Q: Which surface of the target does this antibody Fv cover?

A: On Prp, a ribosomal processing cysteine protease from Bacillota, it covers one side of a helix, the neighbouring strands and nearby loops. All structures and outcomes here are computed, with each effect inferred by comparing modelled interfaces rather than measured.

Q: Here are the starting sequences.

Target: MTKITILRNSNDSIVEYEIKGHTDYDVFGKDILCASISILSQTALISLNEVCGIKRSNISYSIDDKKGYLKVSLPHGLPKAQREKADVVLETMLVGLRGLADIYPDYITLKYGEV

Antibody: VH: QVQLVQSGAEVKKPGSSVKVSCKASGGSVSNYRISWVRQAPGQGLEWMGWIILIYGATNYAQKFQGRVIITADESSNTAYMELNSLKSEDTAVYYCAKAYKEKYKRGDYDNTGALDIWGQGTMVTVSS VL: DIVLTQTPLSLPVSLGDQASISCRSSQSLLDRNGNTRLHWYLQKPGQSPKLLIYKVSNRFSGVPDRFSGSGSGTDFTLKISRVEAEDLGVYFCSQSSYSSPITFGAGTKLELK

In silico complex, binder last:
Amino acid sequence: MTKITILRNSNDSIVEYEIKGHTDYDVFGKDILCASISILSQTALISLNEVCGIKRSNISYSIDDKKGYLKVSLPHGLPKAQREKADVVLETMLVGLRGLADIYPDYITLKYGEV
Amino acid sequence: QVQLVQSGAEVKKPGSSVKVSCKASGGSVSNYRISWVRQAPGQGLEWMGWIILIYGATNYAQKFQGRVIITADESSNTAYMELNSLKSEDTAVYYCAKAYKEKYKRGDYDNTGALDIWGQGTMVTVSS
Amino acid sequence: DIVLTQTPLSLPVSLGDQASISCRSSQSLLDRNGNTRLHWYLQKPGQSPKLLIYKVSNRFSGVPDRFSGSGSGTDFTLKISRVEAEDLGVYFCSQSSYSSPITFGAGTKLELK
Repeated sequence: MTKITILRNSNDSIVEYEIKGHTDYDVFGKDILCASISILSQTALISLNEVCGIKRSNISYSIDDKKGYLKVSLPHGLPKAQREKADVVLETMLVGLRGLADIYPDYITLKYGEV
Repeated sequence: QVQLVQSGAEVKKPGSSVKVSCKASGGSVSNYRISWVRQAPGQGLEWMGWIILIYGATNYAQKFQGRVIITADESSNTAYMELNSLKSEDTAVYYCAKAYKEKYKRGDYDNTGALDIWGQGTMVTVSS
Repeated sequence: DIVLTQTPLSLPVSLGDQASISCRSSQSLLDRNGNTRLHWYLQKPGQSPKLLIYKVSNRFSGVPDRFSGSGSGTDFTLKISRVEAEDLGVYFCSQSSYSSPITFGAGTKLELK
């Protein structure tokens, strides 16, 4: 079971996401569901820097591959242009994660919150 | 408001197949689960399976695995349920029903699994 | 599969009575997100089922406030504070827990004495 948590600010922008645990959909090396979550969530993290231009030092993240853990938090007060690009990247990631949770509800839970 | 309209009643022989259609109007159902639920005369409700139209992803009740095929034509906003190898005990009203998404801010939602919009039902009679 | 046991199977009432219908699940319906996916439907004669209550206690749009749902874990109740003629029919509980196929209770027929 993988638990996905999405936090939004008062402007409804995604400011944090957390991926916790393995899906246990299949064995290691064949778990296409776990791989799909990993590529969506890690690509979003990379894109905050490479596509949105947010300095890596301003992105707070924690990774533990053995536990299937990833947490990413964005800084407050991003320039408008960076915030808009980050919204597109993170909402695109969420479209994918939400689709996976809709198809595989036994293996993925998705929860929303506010900061 | 979304409405689900099903194909008309059918009379079938044992061993044959039936395909029931469920067309949505008044809005797209492409990203919703459409469930098929049947009710034998004087009996309760029995879930058969669902489809998510845009993904073509299906989930079947074990009882019907191998006999039921649920498909969709997303471009026509239509789901289909085909039941093969019909037996007299398959005589029932067949409903399609849309799962309710409880919506939050900014398009966030919870898939409640409750069935909020039902088709009118299609009577399928299996007799010699 | 999760089995839902409804009691009573038949509930004779007079108009204006309070009515109470029980639904018991073979296992807890509380999920890891704190949701309980237990729903109530009314089917009037010759009609499709209609959603009344979703996730234990939430009245669906257009459902009168005389309907209320409660419960947790394995034990759930639908109450009607004052039965009206339009409330007569068969009531079904249903669960949509992600780890199980959707299942329904056998139904409770609410009928006049």

How are residues identified?

A: Numbering is sequential along each chain. Antibody residues are labelled heavy or light, and the rest belong to the target. Each variant is built on, and compared with, the best design so far.

Q: What does heavy Y104T do in CDR-H3?

A: It is expected to hurt badly. The tyrosine rests against Y112 on a target strand, and with threonine no reliable binding arrangement emerges. The short side chain probably cannot replace the ring's broad contact.

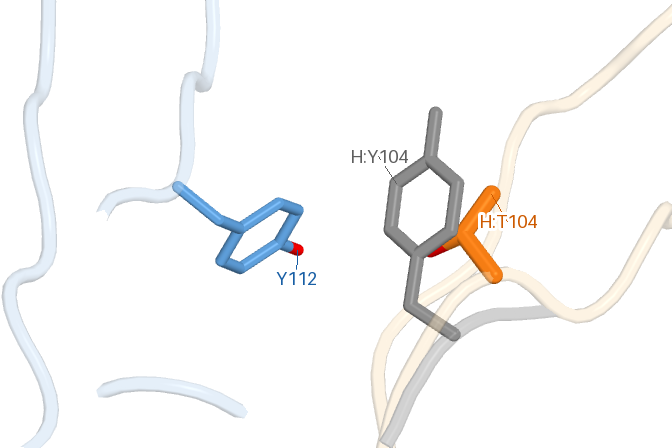
Heavy Y104T beside target Y112, with the old side chain gray, the new one orange and target residues blue. Each close-up shows one of several predicted models, with close polar atoms joined by dashes; a bond that most other predictions lack is treated as absent in the text.

Q: What about heavy Y55R + heavy G107A + light S99Y?

A: This variant is predicted to bind worse. Originally, heavy Y55 covers G99 and I103 on the helix, heavy G107 grazes R98, and light S99 makes a backbone hydrogen bond with D106. The variant's placement is uncertain, and no substitution can be singled out.

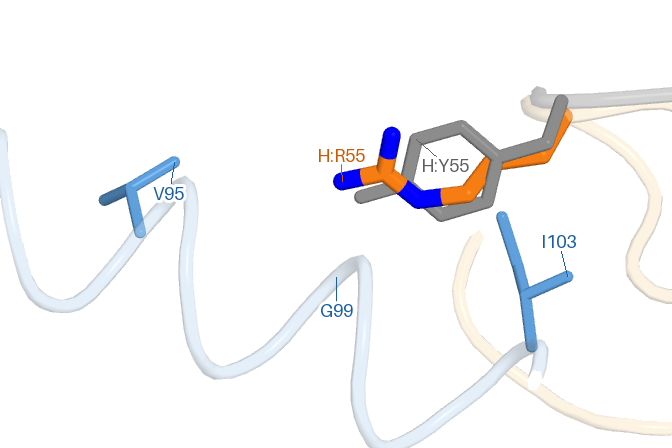
Heavy Y55R with target V95, G99 and I103.

Q: And heavy Y55P + heavy D108G + light N33V?

A: Together they are expected to reduce affinity sharply. They remove the ring over the helix, an aspartate that pairs with R8 and touches Y112, and an asparagine lying against T109. Any of these losses could matter, and the new contacts cannot be modelled with confidence.

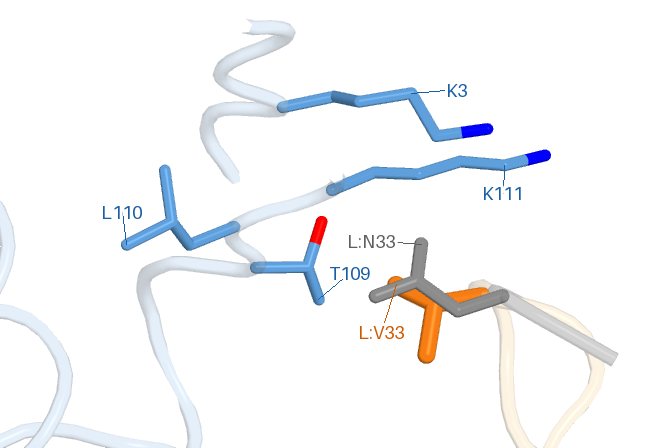
Light N33V, overlaid on the earlier pose, with target K3, T109, L110 and K111.

Q: How does heavy Y104H + heavy R106L + heavy N111F fare?

A: Much worse binding is predicted. In the starting design, heavy Y104 meets Y112, heavy R106 forms a salt bridge with E91 while sitting near the like-charged R8, and heavy N111 brushes D102. No dependable arrangement appears after these CDR-H3 changes, so the cause stays unresolved.

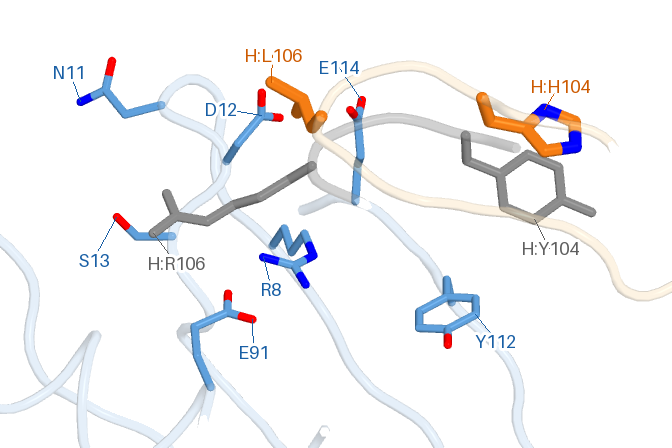
Heavy R106L and Y104H, overlaid on the earlier pose, with target residues including R8, E91 and Y112.

Q: What happens with heavy Y109K?

A: It is expected to hurt greatly. This CDR-H3 tyrosine lies against R98 and D102 on the helix and hydrogen-bonds to D102. Lysine could in principle pair with that aspartate, yet it yields no convincing complex. Losing the ring and bringing a positive charge near R98 may both contribute.

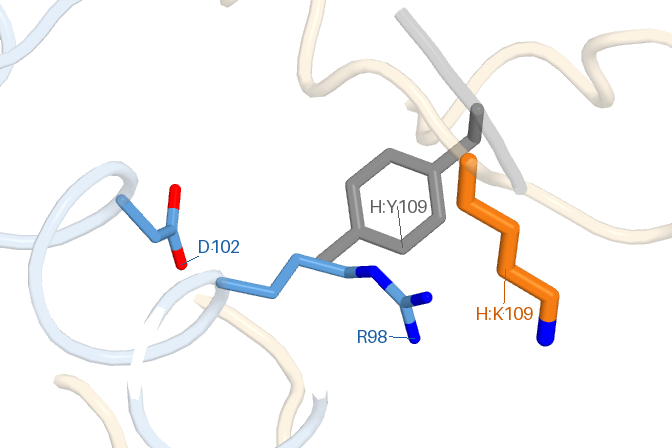
Heavy Y109K with target R98 and D102.

Q: And light S99T, in CDR-L3?

A: Predicted binding is about the same. The serine's backbone hydrogen bond with D106 gives way to a faint contact, suggesting that this bond contributes little. Serine stays.

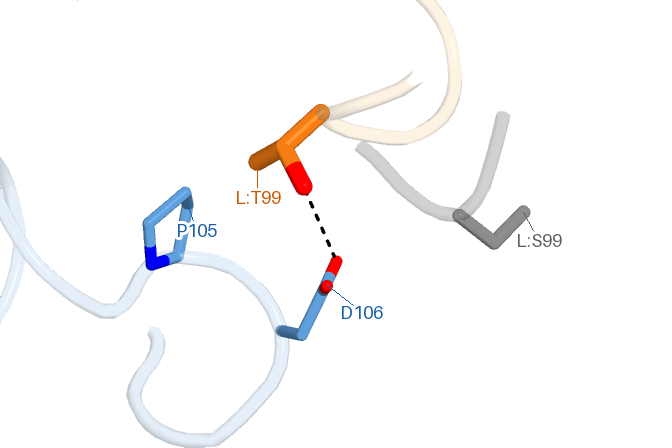
Light S99T, with the old binder overlaid on the new pose, near target P105 and D106.

Q: What does heavy Y55E do in CDR-H2?

A: A large reduction in affinity is expected. The tyrosine covers G99 and I103, whereas glutamate leaves the antibody without a well-defined position. A glycine beside an isoleucine offers a largely nonpolar patch, which plausibly suits a ring better than a charge.

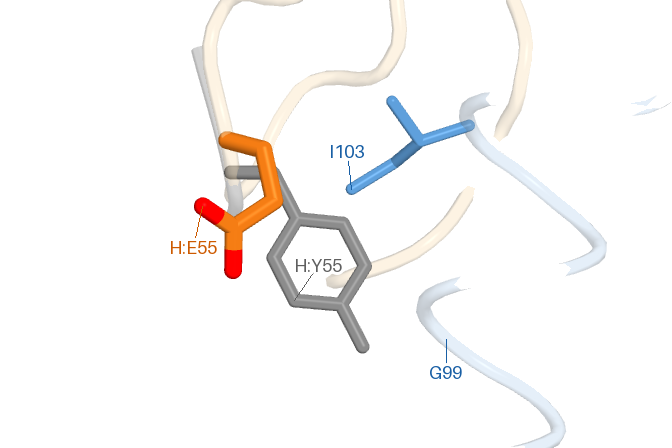
Heavy Y55E with target G99 and I103.

Q: What about heavy K105R, in CDR-H3?

A: It is expected to help. Lysine touches D12 and forms a salt bridge with E114. Arginine bridges to both acids and adds a hydrogen bond to the backbone of N9, probably because its broad guanidinium group can engage several partners at once. This becomes the best design so far.

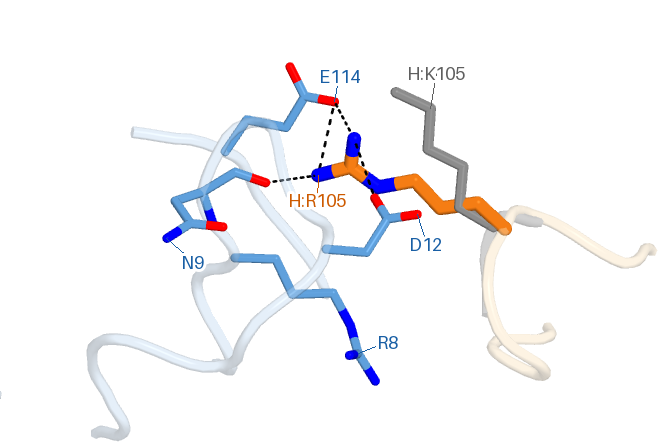
Heavy K105R with target R8, N9, D12 and E114.

Q: And heavy R105N at that same position?

A: This variant is predicted to bind far worse. Asparagine keeps no lasting contact with the target, giving up N9, D12 and E114, and neighbouring heavy R106 loses its salt bridge with E91. The site appears to need both reach and positive charge, so arginine stays.

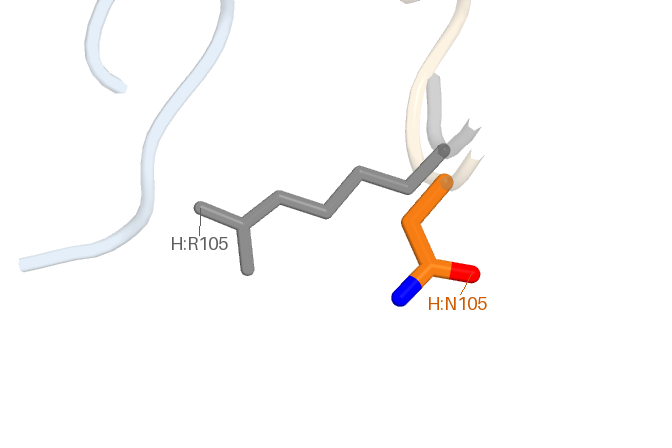
Heavy R105N, with the old binder overlaid on the new pose and no target residue close enough to draw.

Q: How does heavy I52L + light N33L + light S99N fare?

A: The combination is expected to hurt considerably. Beforehand, heavy I52 sits against D102 and I103, light N33 against T109, and light S99 touches P105 and hydrogen-bonds to D106. Although the side chains change little in size, the variant has no trustworthy placement, and the contacts do not explain why.

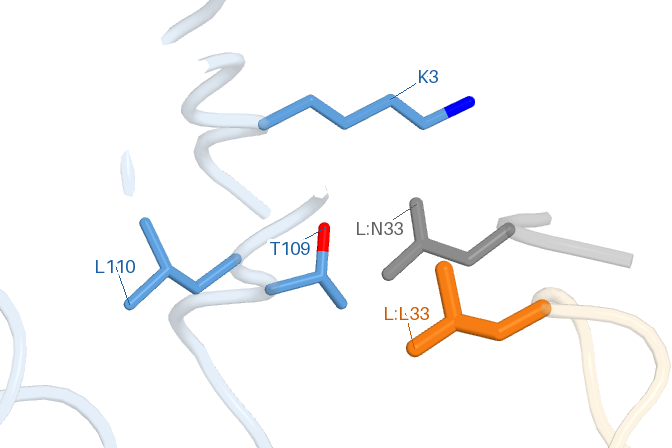
Light N33L with target K3, T109 and L110.

Q: What about heavy R33K + heavy Y109T + heavy N111S?

A: Affinity is expected to fall steeply. In CDR-H1, heavy K33 keeps the arginine's hydrogen bond to the D102 backbone and adds a salt bridge with that residue. Heavy S111 also preserves a hydrogen bond to D102. But heavy T109 only skims R98 and Y112, losing the tyrosine's hold on the helix, while heavy R105 loses its packing against D12 and heavy R106 its bridge to E91. The missing tyrosine is a plausible cause, though it is not isolated here.

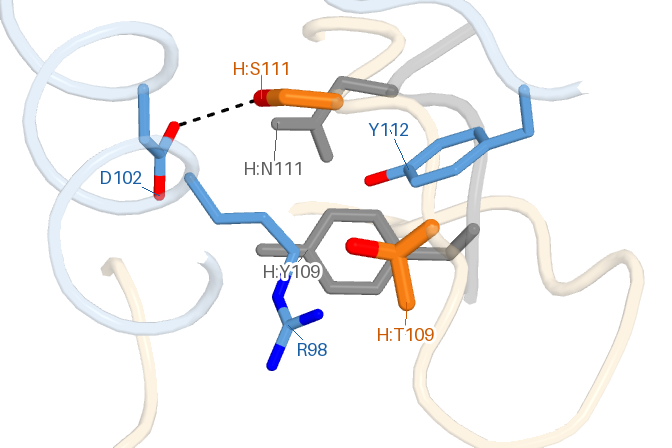
Heavy Y109T and N111S with target R98, D102 and Y112.

Q: And heavy R106K + light R32S + light P101R?

A: These are expected to enhance affinity. Heavy K106 lies against R8 and D12, giving up the E91 salt bridge but also the arginine's close like-charge approach to R8. In CDR-L1, light R32 only grazed M1 and K3, whereas serine makes a backbone hydrogen bond with K3. Light position 101 has no persistent target contact before or after, and heavy W50 gains contact with P105.

Less repulsion near R8 and K3 may explain the gain, but the credit belongs to the group. All three carry forward in the best design so far.

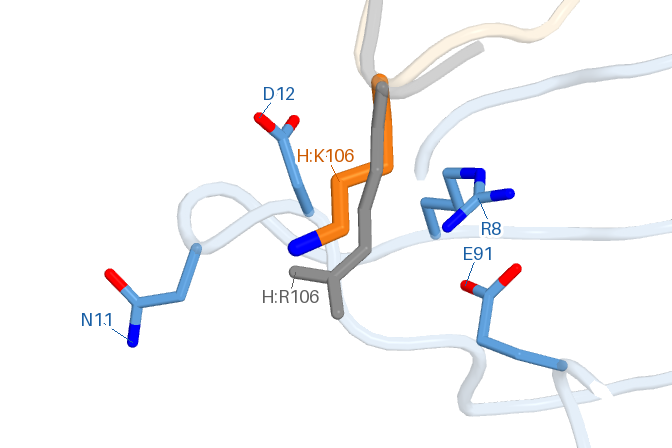
Heavy R106K with target R8, N11, D12 and E91.

Q: What does heavy Y104F + heavy K106T + heavy Y109R do?

A: It is predicted to bind much worse. Heavy F104 makes only slight contact with Y112. Heavy T106 still meets R8 and D12 and adds E114, while heavy R109 trades the tyrosine's contacts with R98 and D102 for a backbone hydrogen bond with Y112. Heavy K101 gains a salt bridge with D102, but heavy W50 leaves P105, and heavy R105 loses its N9 bond and its packing against D12. The new polar contacts apparently cannot offset these losses.

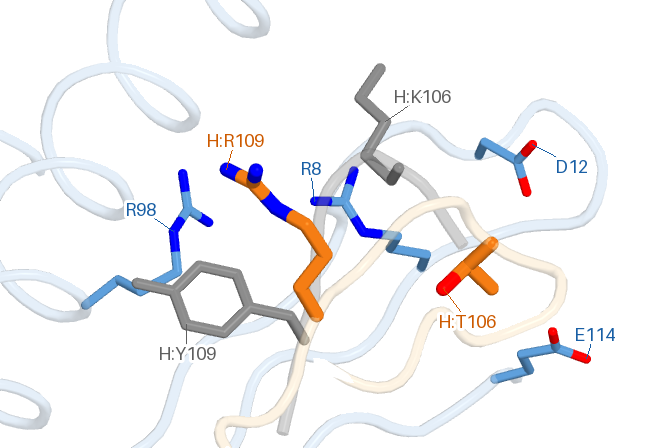
Heavy K106T and Y109R, with the old binder overlaid on the new pose, near target R8, D12, R98 and E114.

Q: And heavy I52W + heavy Y55F + heavy K106S?

A: They are expected to hurt severely. The original CDR-H2 residues cover G99, D102 and I103, and the lysine meets R8 and D12. Tryptophan might crowd the helix, phenylalanine lacks the hydroxyl and serine has less reach, but without a credible modelled complex these remain guesses.

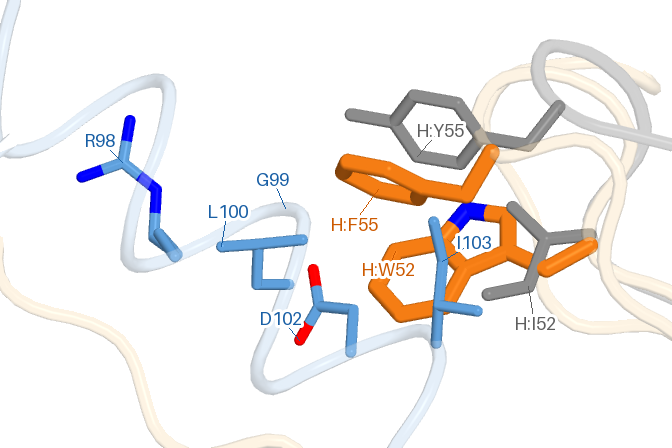
Heavy Y55F and I52W, overlaid on the earlier pose, with target R98, G99, L100, D102 and I103.

Q: Which design comes out best overall?

A: The one carrying heavy K105R + heavy R106K + light R32S + light P101R. It is predicted to bind far better than the start, with moderate confidence in the modelled interface.

Sequence: VH: QVQLVQSGAEVKKPGSSVKVSCKASGGSVSNYRISWVRQAPGQGLEWMGWIILIYGATNYAQKFQGRVIITADESSNTAYMELNSLKSEDTAVYYCAKAYKEKYRKGDYDNTGALDIWGQGTMVTVSS VL: DIVLTQTPLSLPVSLGDQASISCRSSQSLLDSNGNTRLHWYLQKPGQSPKLLIYKVSNRFSGVPDRFSGSGSGTDFTLKISRVEAEDLGVYFCSQSSYSSRITFGAGTKLELK

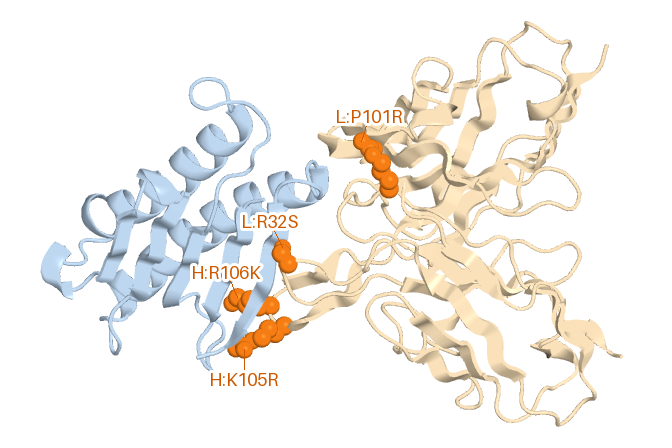
The whole final complex, with the target pale blue, the binder pale orange and side chains that differ from the start as orange spheres.

Q: What does this target want from a binder?

A: The predictions favor tyrosines at heavy 55, 104 and 109, covering G99 and I103, Y112, and R98 and D102 respectively. They also favor a long, positive side chain at heavy 105, preferably arginine, to join D12, E114 and the N9 backbone.

Around these, the best design keeps heavy W50, I52 and A57 against I103, heavy R33 bonded to D102, heavy D108 paired with R8 and light N33 against T109, although none is tested alone. Lysine at heavy 106 and serine at light 32, both near positive target residues, are favored only as a group with light R101. Light 99 tolerates serine or threonine.

The predictions argue against replacing the tyrosine rings with small or charged side chains, or putting a short, neutral residue at heavy 105.